Researcher: The target is a restriction endonuclease type IV Mrr domain-containing protein from Gammaproteobacteria, possibly just one domain of it.

Target sequence: MVLVEVKKTPAKTGLNTVEDFQEKVEAYRRLFPEKTILPAVLSLGGFTKEAKPFCDAQGIAIAEQIEHY

Starting antibody Fv, numbered sequentially along each chain: VH: EVKLDETGGGLVQPGRPMKLSCVASGFELENYLMNWVRQSPEKGLEWVAQILSLSYGAETYYSDSVKGRFTISRDDSKSSVYLQMNNLRVEDMGIYYCTGMGKYSDYWGQGTSVTVSS VL: DVVMTQTPLSLPVSLGDQASISCRSSQSDGSSNSNYYLRWYLQKPGQSPKVLIYKASNRASGVPDRFSGSGSGTDFTLKISRVEAEDLGVYFCSQMFGAEITFGGGTKLEIK

Here is the predicted structure of the unmutated complex.
């Protein structure tokens, strides 16, 4: 199961946003303990210096630009 | 069989440089943010520097006490993390640990001792 | 600048006693989920720290269930329901704010 949050605004995604997303991830893990959850946050504006270490430590995949190939 | 092995410590005079190395085995270093943490009797455990995993841009962060003097780096092809310490001061003395933080676990090395004395 | 204050600094016990260690943060990290980074470590003599509790209350793999963590916000507690000889050493809490990790000053658990 892949959980994705998409931020299309130019503002950087901050710590509170990724922490709130992680709460959703943990809630889904409790509801579906037999499934592998693959969390991701896509942010056009990028991530703050506080948010990136959180995502790295929690295993939340990130992307700052999405370009068609 | 996870292991982190710090080396490069020893005796150094104030103002001189020293480079620490940390070699990882038993896990894929590239997936971990890595830290240096030091320990002294005066200050206890003190965070020094962090480097993010490569997929998160390998960005670096430093405590105010070492900013501008220390540089953390990684070479995932050698399963290694480094700490270049310049202009060492007596207050930098202690045991330096390499540590990797995962979601459910932390990995710590055995530490390498740094003595700053004239 | 965040300070993590541990009490007591020394905790003499007899084997089989319950032990309780407090950790307080000087400020909240401004997040509703400050528990994500709250960890407890045990350092035995001559060894590096080993994680016991992560996310304030979750036991790390292989940690006996006599260890329990609780608390939220700025106040956290580690309890050992029945102290055994292998539990002796120095306990540290830690918190992370962005990339910065702050450790408590430690609590030495020792035999009376």

Modeller: All structures, and all verdicts on whether a substitution strengthens, weakens or maintains binding, are computed rather than measured.

Researcher: What happens with heavy-chain N31→T and Y56→G?

Modeller: N31, in CDR-H1, only grazes target D56. Y56, in CDR-H2, packs against target C55, D56, I60 and I62 and hydrogen-bonds to the backbone of C55 and I60. The pair is predicted to be very harmful, and no reliable pose emerges. Losing the ring is the likelier cause, though neither substitution is isolated.

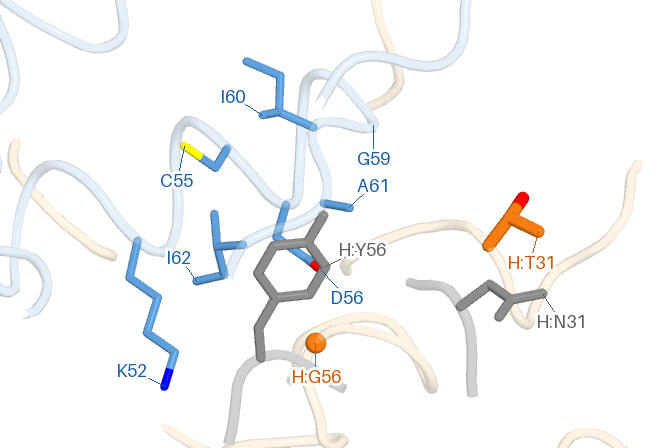
Heavy-chain Y56→G and N31→T near target C55, D56, I60 and I62, with old side chains gray, new ones orange and target residues blue. The close-ups each come from a single predicted structure, whose polar contacts are dashed; the text counts only contacts that most of the models share.

Researcher: And heavy-chain L52→G with K103→E?

Modeller: L52, in CDR-H2, rests on target K52 and P53. K103, in CDR-H3, forms a salt bridge with target E26, lies near R29 and makes a backbone hydrogen bond with A57. This mutant is predicted to be severely harmful and cannot be placed confidently. Glycine removes a packing surface and glutamate could repel target E26, so either may be responsible.

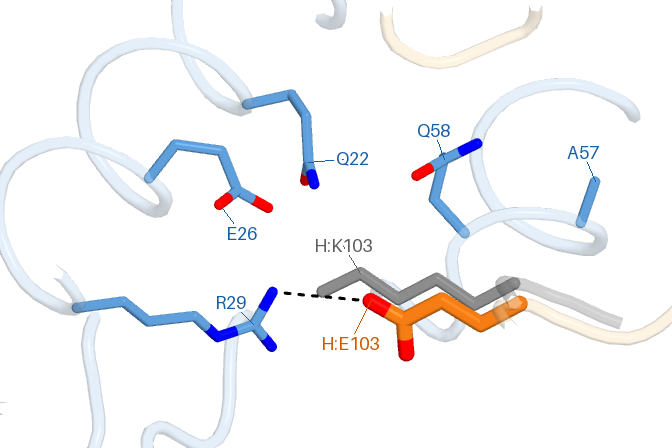
Heavy-chain K103→E with target E26, R29 and A57.

Researcher: What about heavy-chain Y56→S alone, replacing the ring that lies across target C55, D56, I60 and I62?

Modeller: It is predicted to be very harmful, with no dependable pose. Serine keeps a hydroxyl but is presumably too short to reach the same backbone groups or cover the isoleucines.

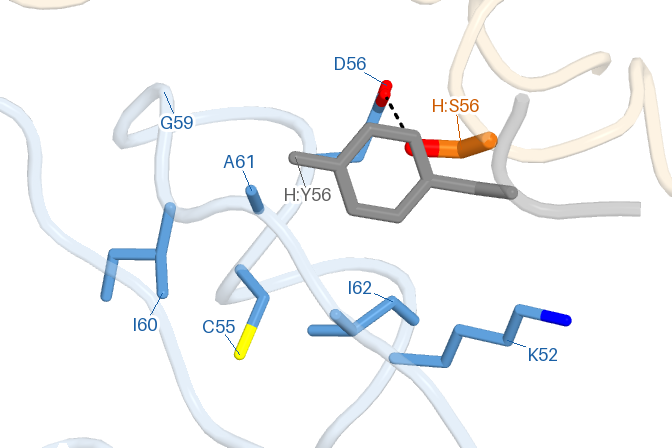
Heavy-chain Y56→S with target C55, D56, I60 and I62.

Researcher: How does heavy-chain L52→K fare with light-chain S31→G?

Modeller: The leucine packs on target K52 and P53, while the serine, in CDR-L1, hydrogen-bonds to target E19. Together the substitutions are predicted to be highly harmful, leaving the pose uncertain. A lysine facing target K52 may be repelled, and glycine has no hydroxyl to offer E19.

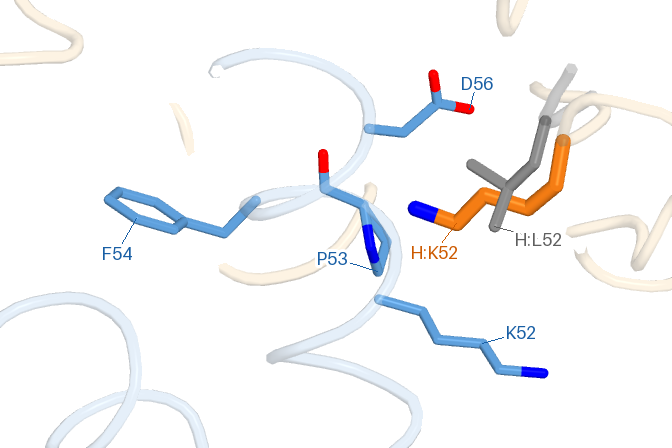
Heavy-chain L52→K, laid onto the earlier design's pose, with target K52, P53 and D56.

Researcher: What do heavy-chain E59→D and light-chain S32→R do?

Modeller: E59, in CDR-H2, packs against target K52 and forms a salt bridge with it. S32, in CDR-L1, has no steady contact. The combination is predicted to be helpful and becomes the running best. Aspartate keeps the bridge, and arginine forms another with target D20. Heavy-chain Y56 gains a backbone hydrogen bond to target K52, and light-chain F97 packs on target L15. Positive charge plausibly suits the acidic helix around D20, but the credit cannot be divided.

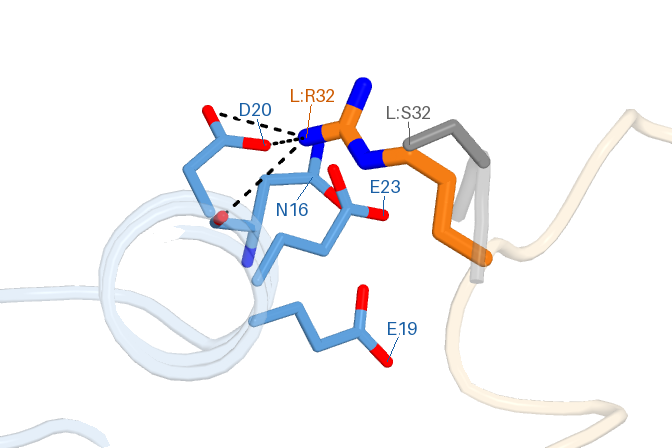
Light-chain S32→R with target E19, D20 and E23.

Researcher: From there, what of heavy-chain G102→R with light-chain N33→S?

Modeller: G102, in CDR-H3, brushes target A57. N33, in CDR-L1, packs on target E19 and hydrogen-bonds to it through the backbone. The mutant is predicted to be harmless, with no clear gain, so it is not kept. Serine retains that bond and adds a side-chain one, while arginine only skims target D56, A57 and G59. Similar contacts probably mean a similar fit.

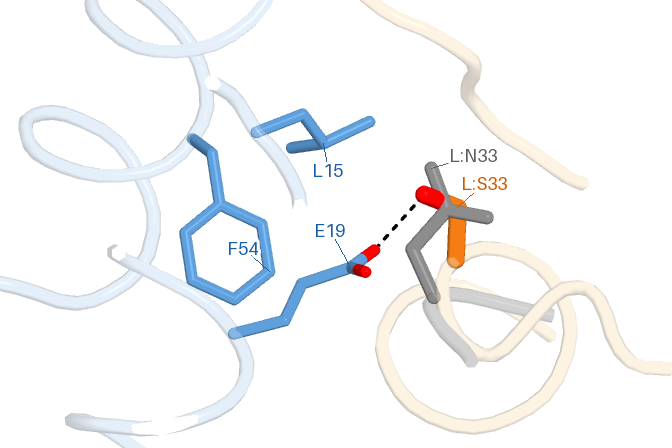
Light-chain N33→S with target L15, E19 and F54.

Researcher: Suppose heavy-chain Y56→S comes with M101→L.

Modeller: Y56 now has the bond to target K52 besides its original contacts. M101, in CDR-H3, touches nothing consistently. These substitutions are predicted to be harmful. Serine keeps the K52 bond and engages target D56 but lets go of C55, I60 and I62, and leucine scarcely meets target A57. Light-chain F97 also leaves target L15. The shorter reach at heavy-chain 56 again seems the likely cost.

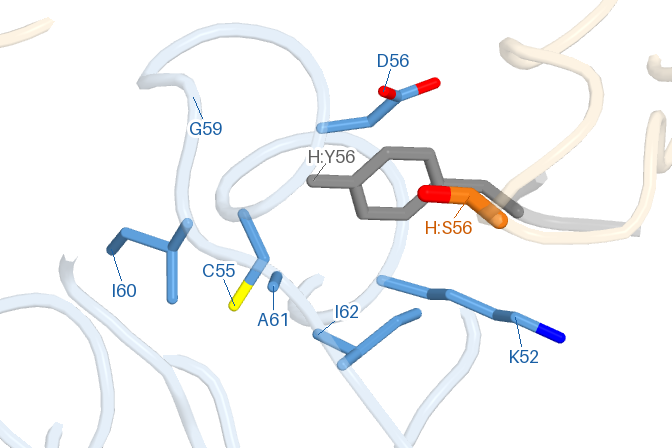
Heavy-chain Y56→S with target K52, D56, I60 and I62.

Researcher: What about heavy-chain L52→W and light-chain G98→Q?

Modeller: L52 sits on target K52 and P53, and G98, in CDR-L3, lightly touches target E50 and P53. The pairing is predicted to be very harmful, and no convincing pose results. Both substitutions add bulk beside the same target helix, so crowding is plausible.

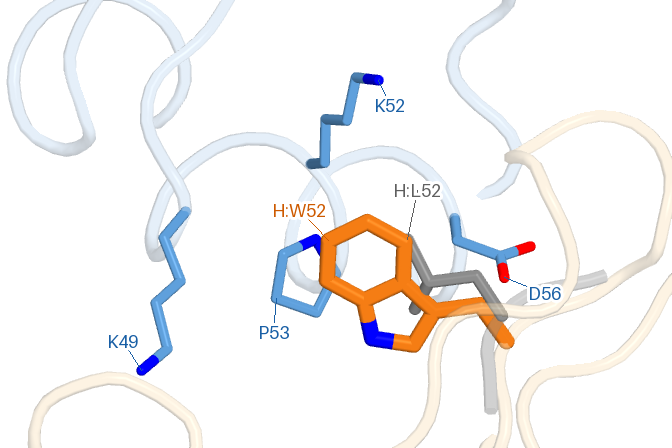
Heavy-chain L52→W with target K49, K52, P53 and D56.

Researcher: And heavy-chain G102→R by itself, where the glycine just brushes target A57?

Modeller: That is predicted to be harmless, and the running best stays unchanged. Heavy-chain K103 regains its backbone bond with target A57, and heavy-chain Y104 hydrogen-bonds to target E26. The arginine itself only grazes target D56, A57 and G59, perhaps too lightly to matter.

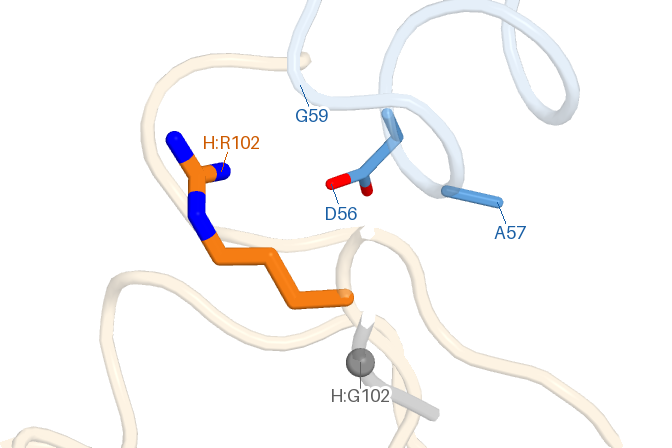
Heavy-chain G102→R with target D56, A57 and G59.

Researcher: How do light-chain S31→K and Y37→R compare?

Modeller: By now S31 hardly touches target E19. Y37, also in CDR-L1, packs on target F54 and A57 and hydrogen-bonds to the F54 backbone. This pair is predicted to be helpful, making it the new running best. Arginine trades those contacts for a salt bridge with target E19, while lysine finds no steady partner. Light-chain Y36 gains packing and a hydrogen bond with target E26, and heavy-chain K103 recovers its bond with target A57. Better charge matching is a reasonable inference, though neither substitution is tested alone.

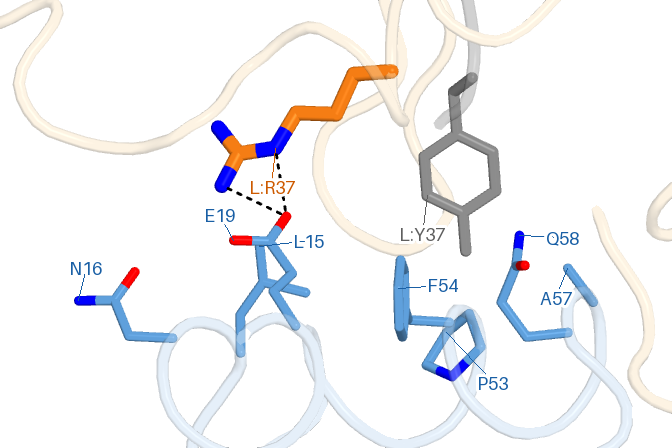
Light-chain Y37→R with target E19, F54 and A57.

Researcher: What follows from heavy-chain Y56→S with K103→R?

Modeller: Y56 still spans target K52, C55, D56, I60 and I62. K103 bonds to the backbone of target A57, packs on Q58 and lies near R29. The mutant is predicted to be harmful. Arginine preserves those contacts and adds a bond to the Q58 backbone, whereas serine holds only target K52 and D56. That points to serine as the weak spot.

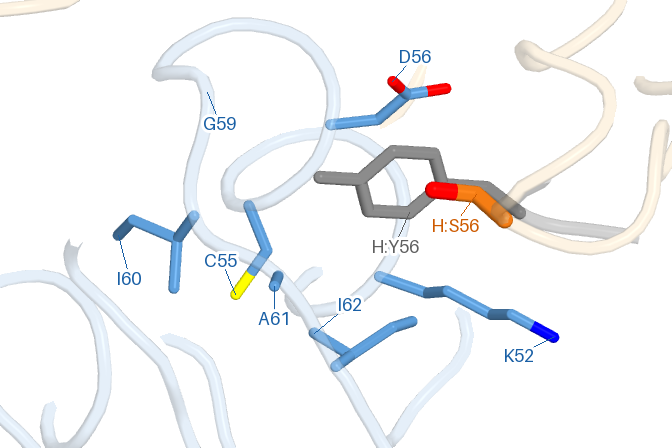
Heavy-chain Y56→S with target K52, C55, D56, I60 and I62.

Researcher: Light-chain A99, in CDR-L3, packs on target P53. What does A99→M do?

Modeller: Methionine is predicted to be harmful there. It packs on target K49 instead, and heavy-chain K103 loses its backbone bond with target A57. The longer side chain may not fit against the proline, shifting the binder.

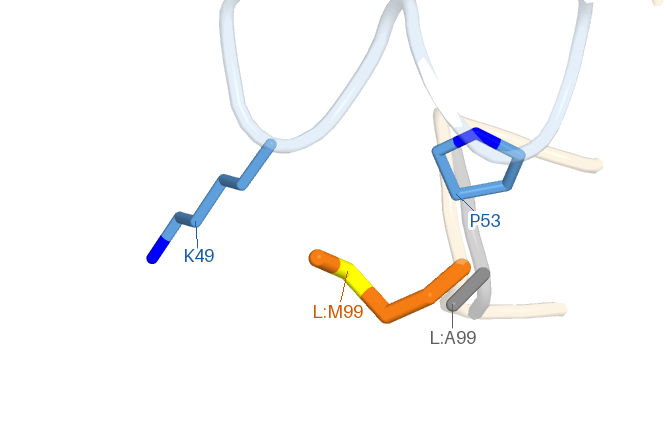
Light-chain A99→M with target K49 and P53.

Researcher: And heavy-chain Q50→W, in CDR-H2, where the glutamine has only slight contact with target P53?

Modeller: It is predicted to be strongly harmful. Tryptophan does pack on P53, as do heavy-chain L33 and light-chain M96. However, heavy-chain L33 leaves target A57, Y56 loses its bond to target K52, and Y61 slides from target P53 to K49. The large ring appears to gain its contact by displacing its neighbours.

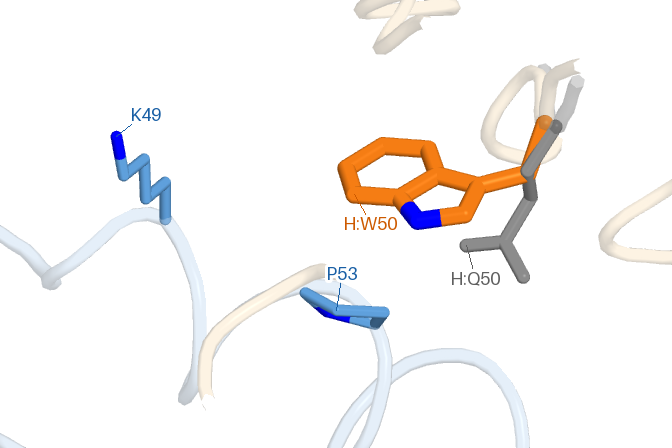
Heavy-chain Q50→W with target K49 and P53.

Researcher: What about heavy-chain L33→N with light-chain R37→M?

Modeller: L33, in CDR-H1, packs on target D56 and A57, and R37 pairs with target E19. Changing both is predicted to be harmful. Asparagine only skims target P53 and D56, and methionine settles on target F54 and Q58 with no salt bridge. The bonds from heavy-chain K103 to target A57 and light-chain Y36 to target E26 also go. Lost packing and lost charge could both contribute.

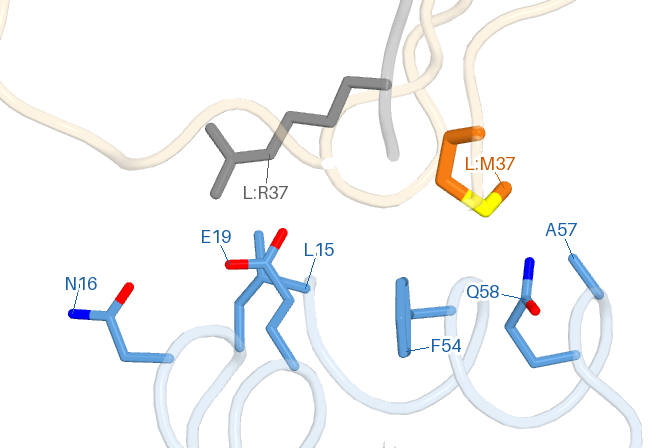
Light-chain R37→M with target E19, F54 and Q58.

Researcher: How does heavy-chain G102→R do on the current running best, with the glycine still grazing target A57?

Modeller: Here it is predicted to be helpful, and it is carried forward. Arginine also just grazes A57, but light-chain R37 gains a hydrogen bond to target N16. The benefit may be indirect and depend on light-chain K31 and R37, absent when this substitution was neutral. Its own contacts do not explain it.

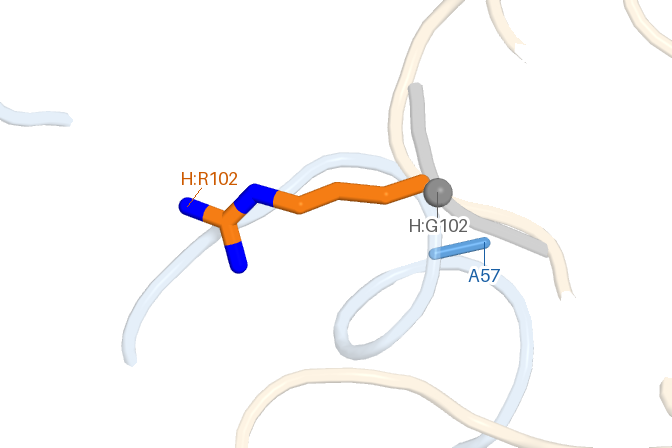
Heavy-chain G102→R with target A57.

Researcher: What happens with heavy-chain Y56→N and K103→R?

Modeller: Y56 covers its usual patch, including target I60 and I62, and K103 meets target A57 and Q58. The substitutions are predicted to be harmless, without displacing the running best. Arginine keeps the lysine's contacts, though light-chain R37 loses its bond to target N16. Asparagine packs on target D56 and I62 and hydrogen-bonds to D56 and the backbone of I60 and I62. Unlike serine, it reaches that stretch of backbone, which may be why it can stand in for tyrosine.

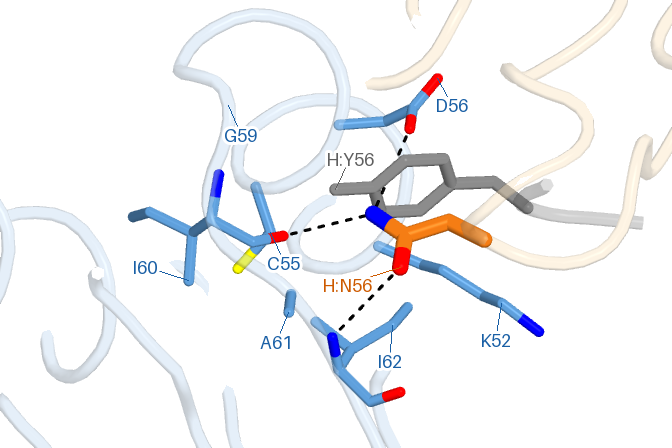
Heavy-chain Y56→N with target D56, I60 and I62.

Researcher: And light-chain K31→L with S34→G?

Modeller: K31 now packs on target N16, while S34, also in CDR-L1, has no stable contact. This mutant is predicted to be harmful. Leucine lies against target E19 and glycine finds no partner. Light-chain Y36 loses its packing on E19, and light-chain R37 loses target L15 and N16. A hydrophobic group beside the glutamate, or a looser loop, could be the cause.

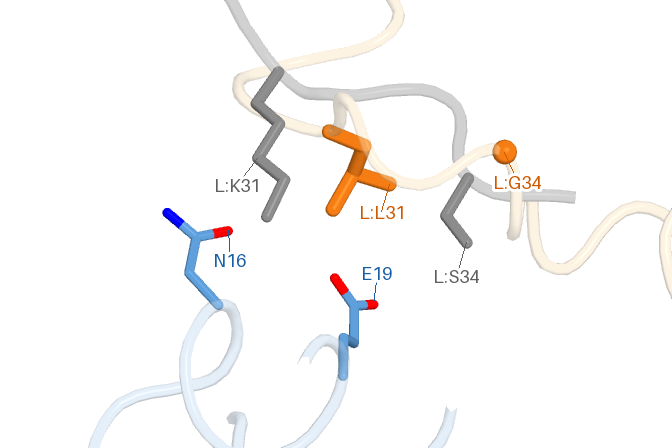
Light-chain K31→L and S34→G with target N16 and E19, the old binder laid onto the new pose.

Researcher: What about light-chain Y36→N with G98→H?

Modeller: Y36, in CDR-L1, packs on target E19, Q22, E23, E26 and F54, and hydrogen-bonds to E26 and the E23 backbone. G98 lightly touches target L15, E50 and P53. The two together are predicted to be harmful. Asparagine makes no steady contact, and histidine packs on target E50. Heavy-chain Y61 picks up target K49, but light-chain R37 and F97 both leave target L15. The missing ring is the likelier cause, though histidine may share the blame.

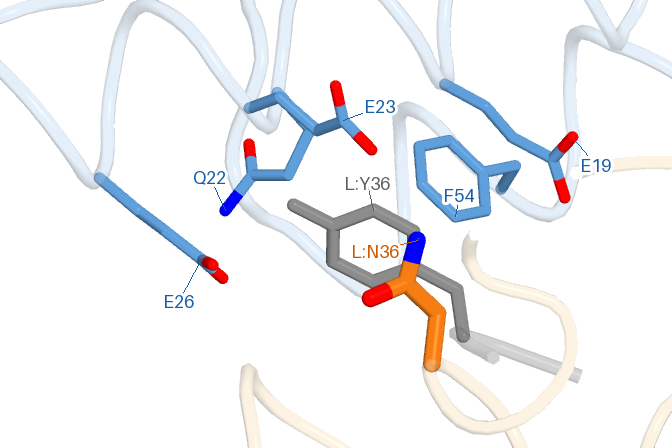
Light-chain Y36→N with target E19, Q22, E23, E26 and F54.

Researcher: Which design comes out best overall?

Modeller: The one carrying heavy-chain E59→D and G102→R with light-chain S31→K, S32→R and Y37→R. It is predicted to bind far better than the start, with moderate confidence in its interface.

Its sequence is: VH: EVKLDETGGGLVQPGRPMKLSCVASGFELENYLMNWVRQSPEKGLEWVAQILSLSYGADTYYSDSVKGRFTISRDDSKSSVYLQMNNLRVEDMGIYYCTGMRKYSDYWGQGTSVTVSS VL: DVVMTQTPLSLPVSLGDQASISCRSSQSDGKRNSNYRLRWYLQKPGQSPKVLIYKASNRASGVPDRFSGSGSGTDFTLKISRVEAEDLGVYFCSQMFGAEITFGGGTKLEIK

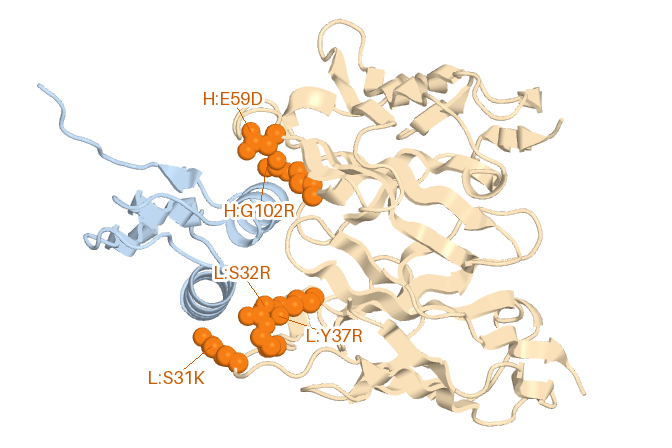
The whole final complex, with the target pale blue, the binder pale orange and side chains that differ from the start as orange spheres.

Researcher: So what does this target want from a binder?

Modeller: The predictions favor positive charge facing the target's acidic helix, with light-chain R37 at target E19 and light-chain K55 at target E26, and the aromatic light-chain Y36 lying between those glutamates. Light-chain K31 and R32 arrive in helpful pairs, although the R32 salt bridge does not persist.

Along target K52 to I62, they favor an acid at heavy-chain 59 for target K52, leucines at heavy-chain 33 and 52 for packing, and heavy-chain S53 bonding to target D56. Heavy-chain 56 should reach the backbone around target I60, as tyrosine does and asparagine apparently can. Heavy-chain 103 seems to accept lysine or arginine, while arginine at heavy-chain 102 helps only in context.

They disfavor serine at heavy-chain 56 and extra bulk near target P53, at heavy-chain 50 or light-chain 99. On weaker evidence from paired substitutions, they also argue against glycine at heavy-chain 56, replacing heavy-chain L52, an acid at heavy-chain 103, and giving up light-chain Y36 or the positive charges in CDR-L1.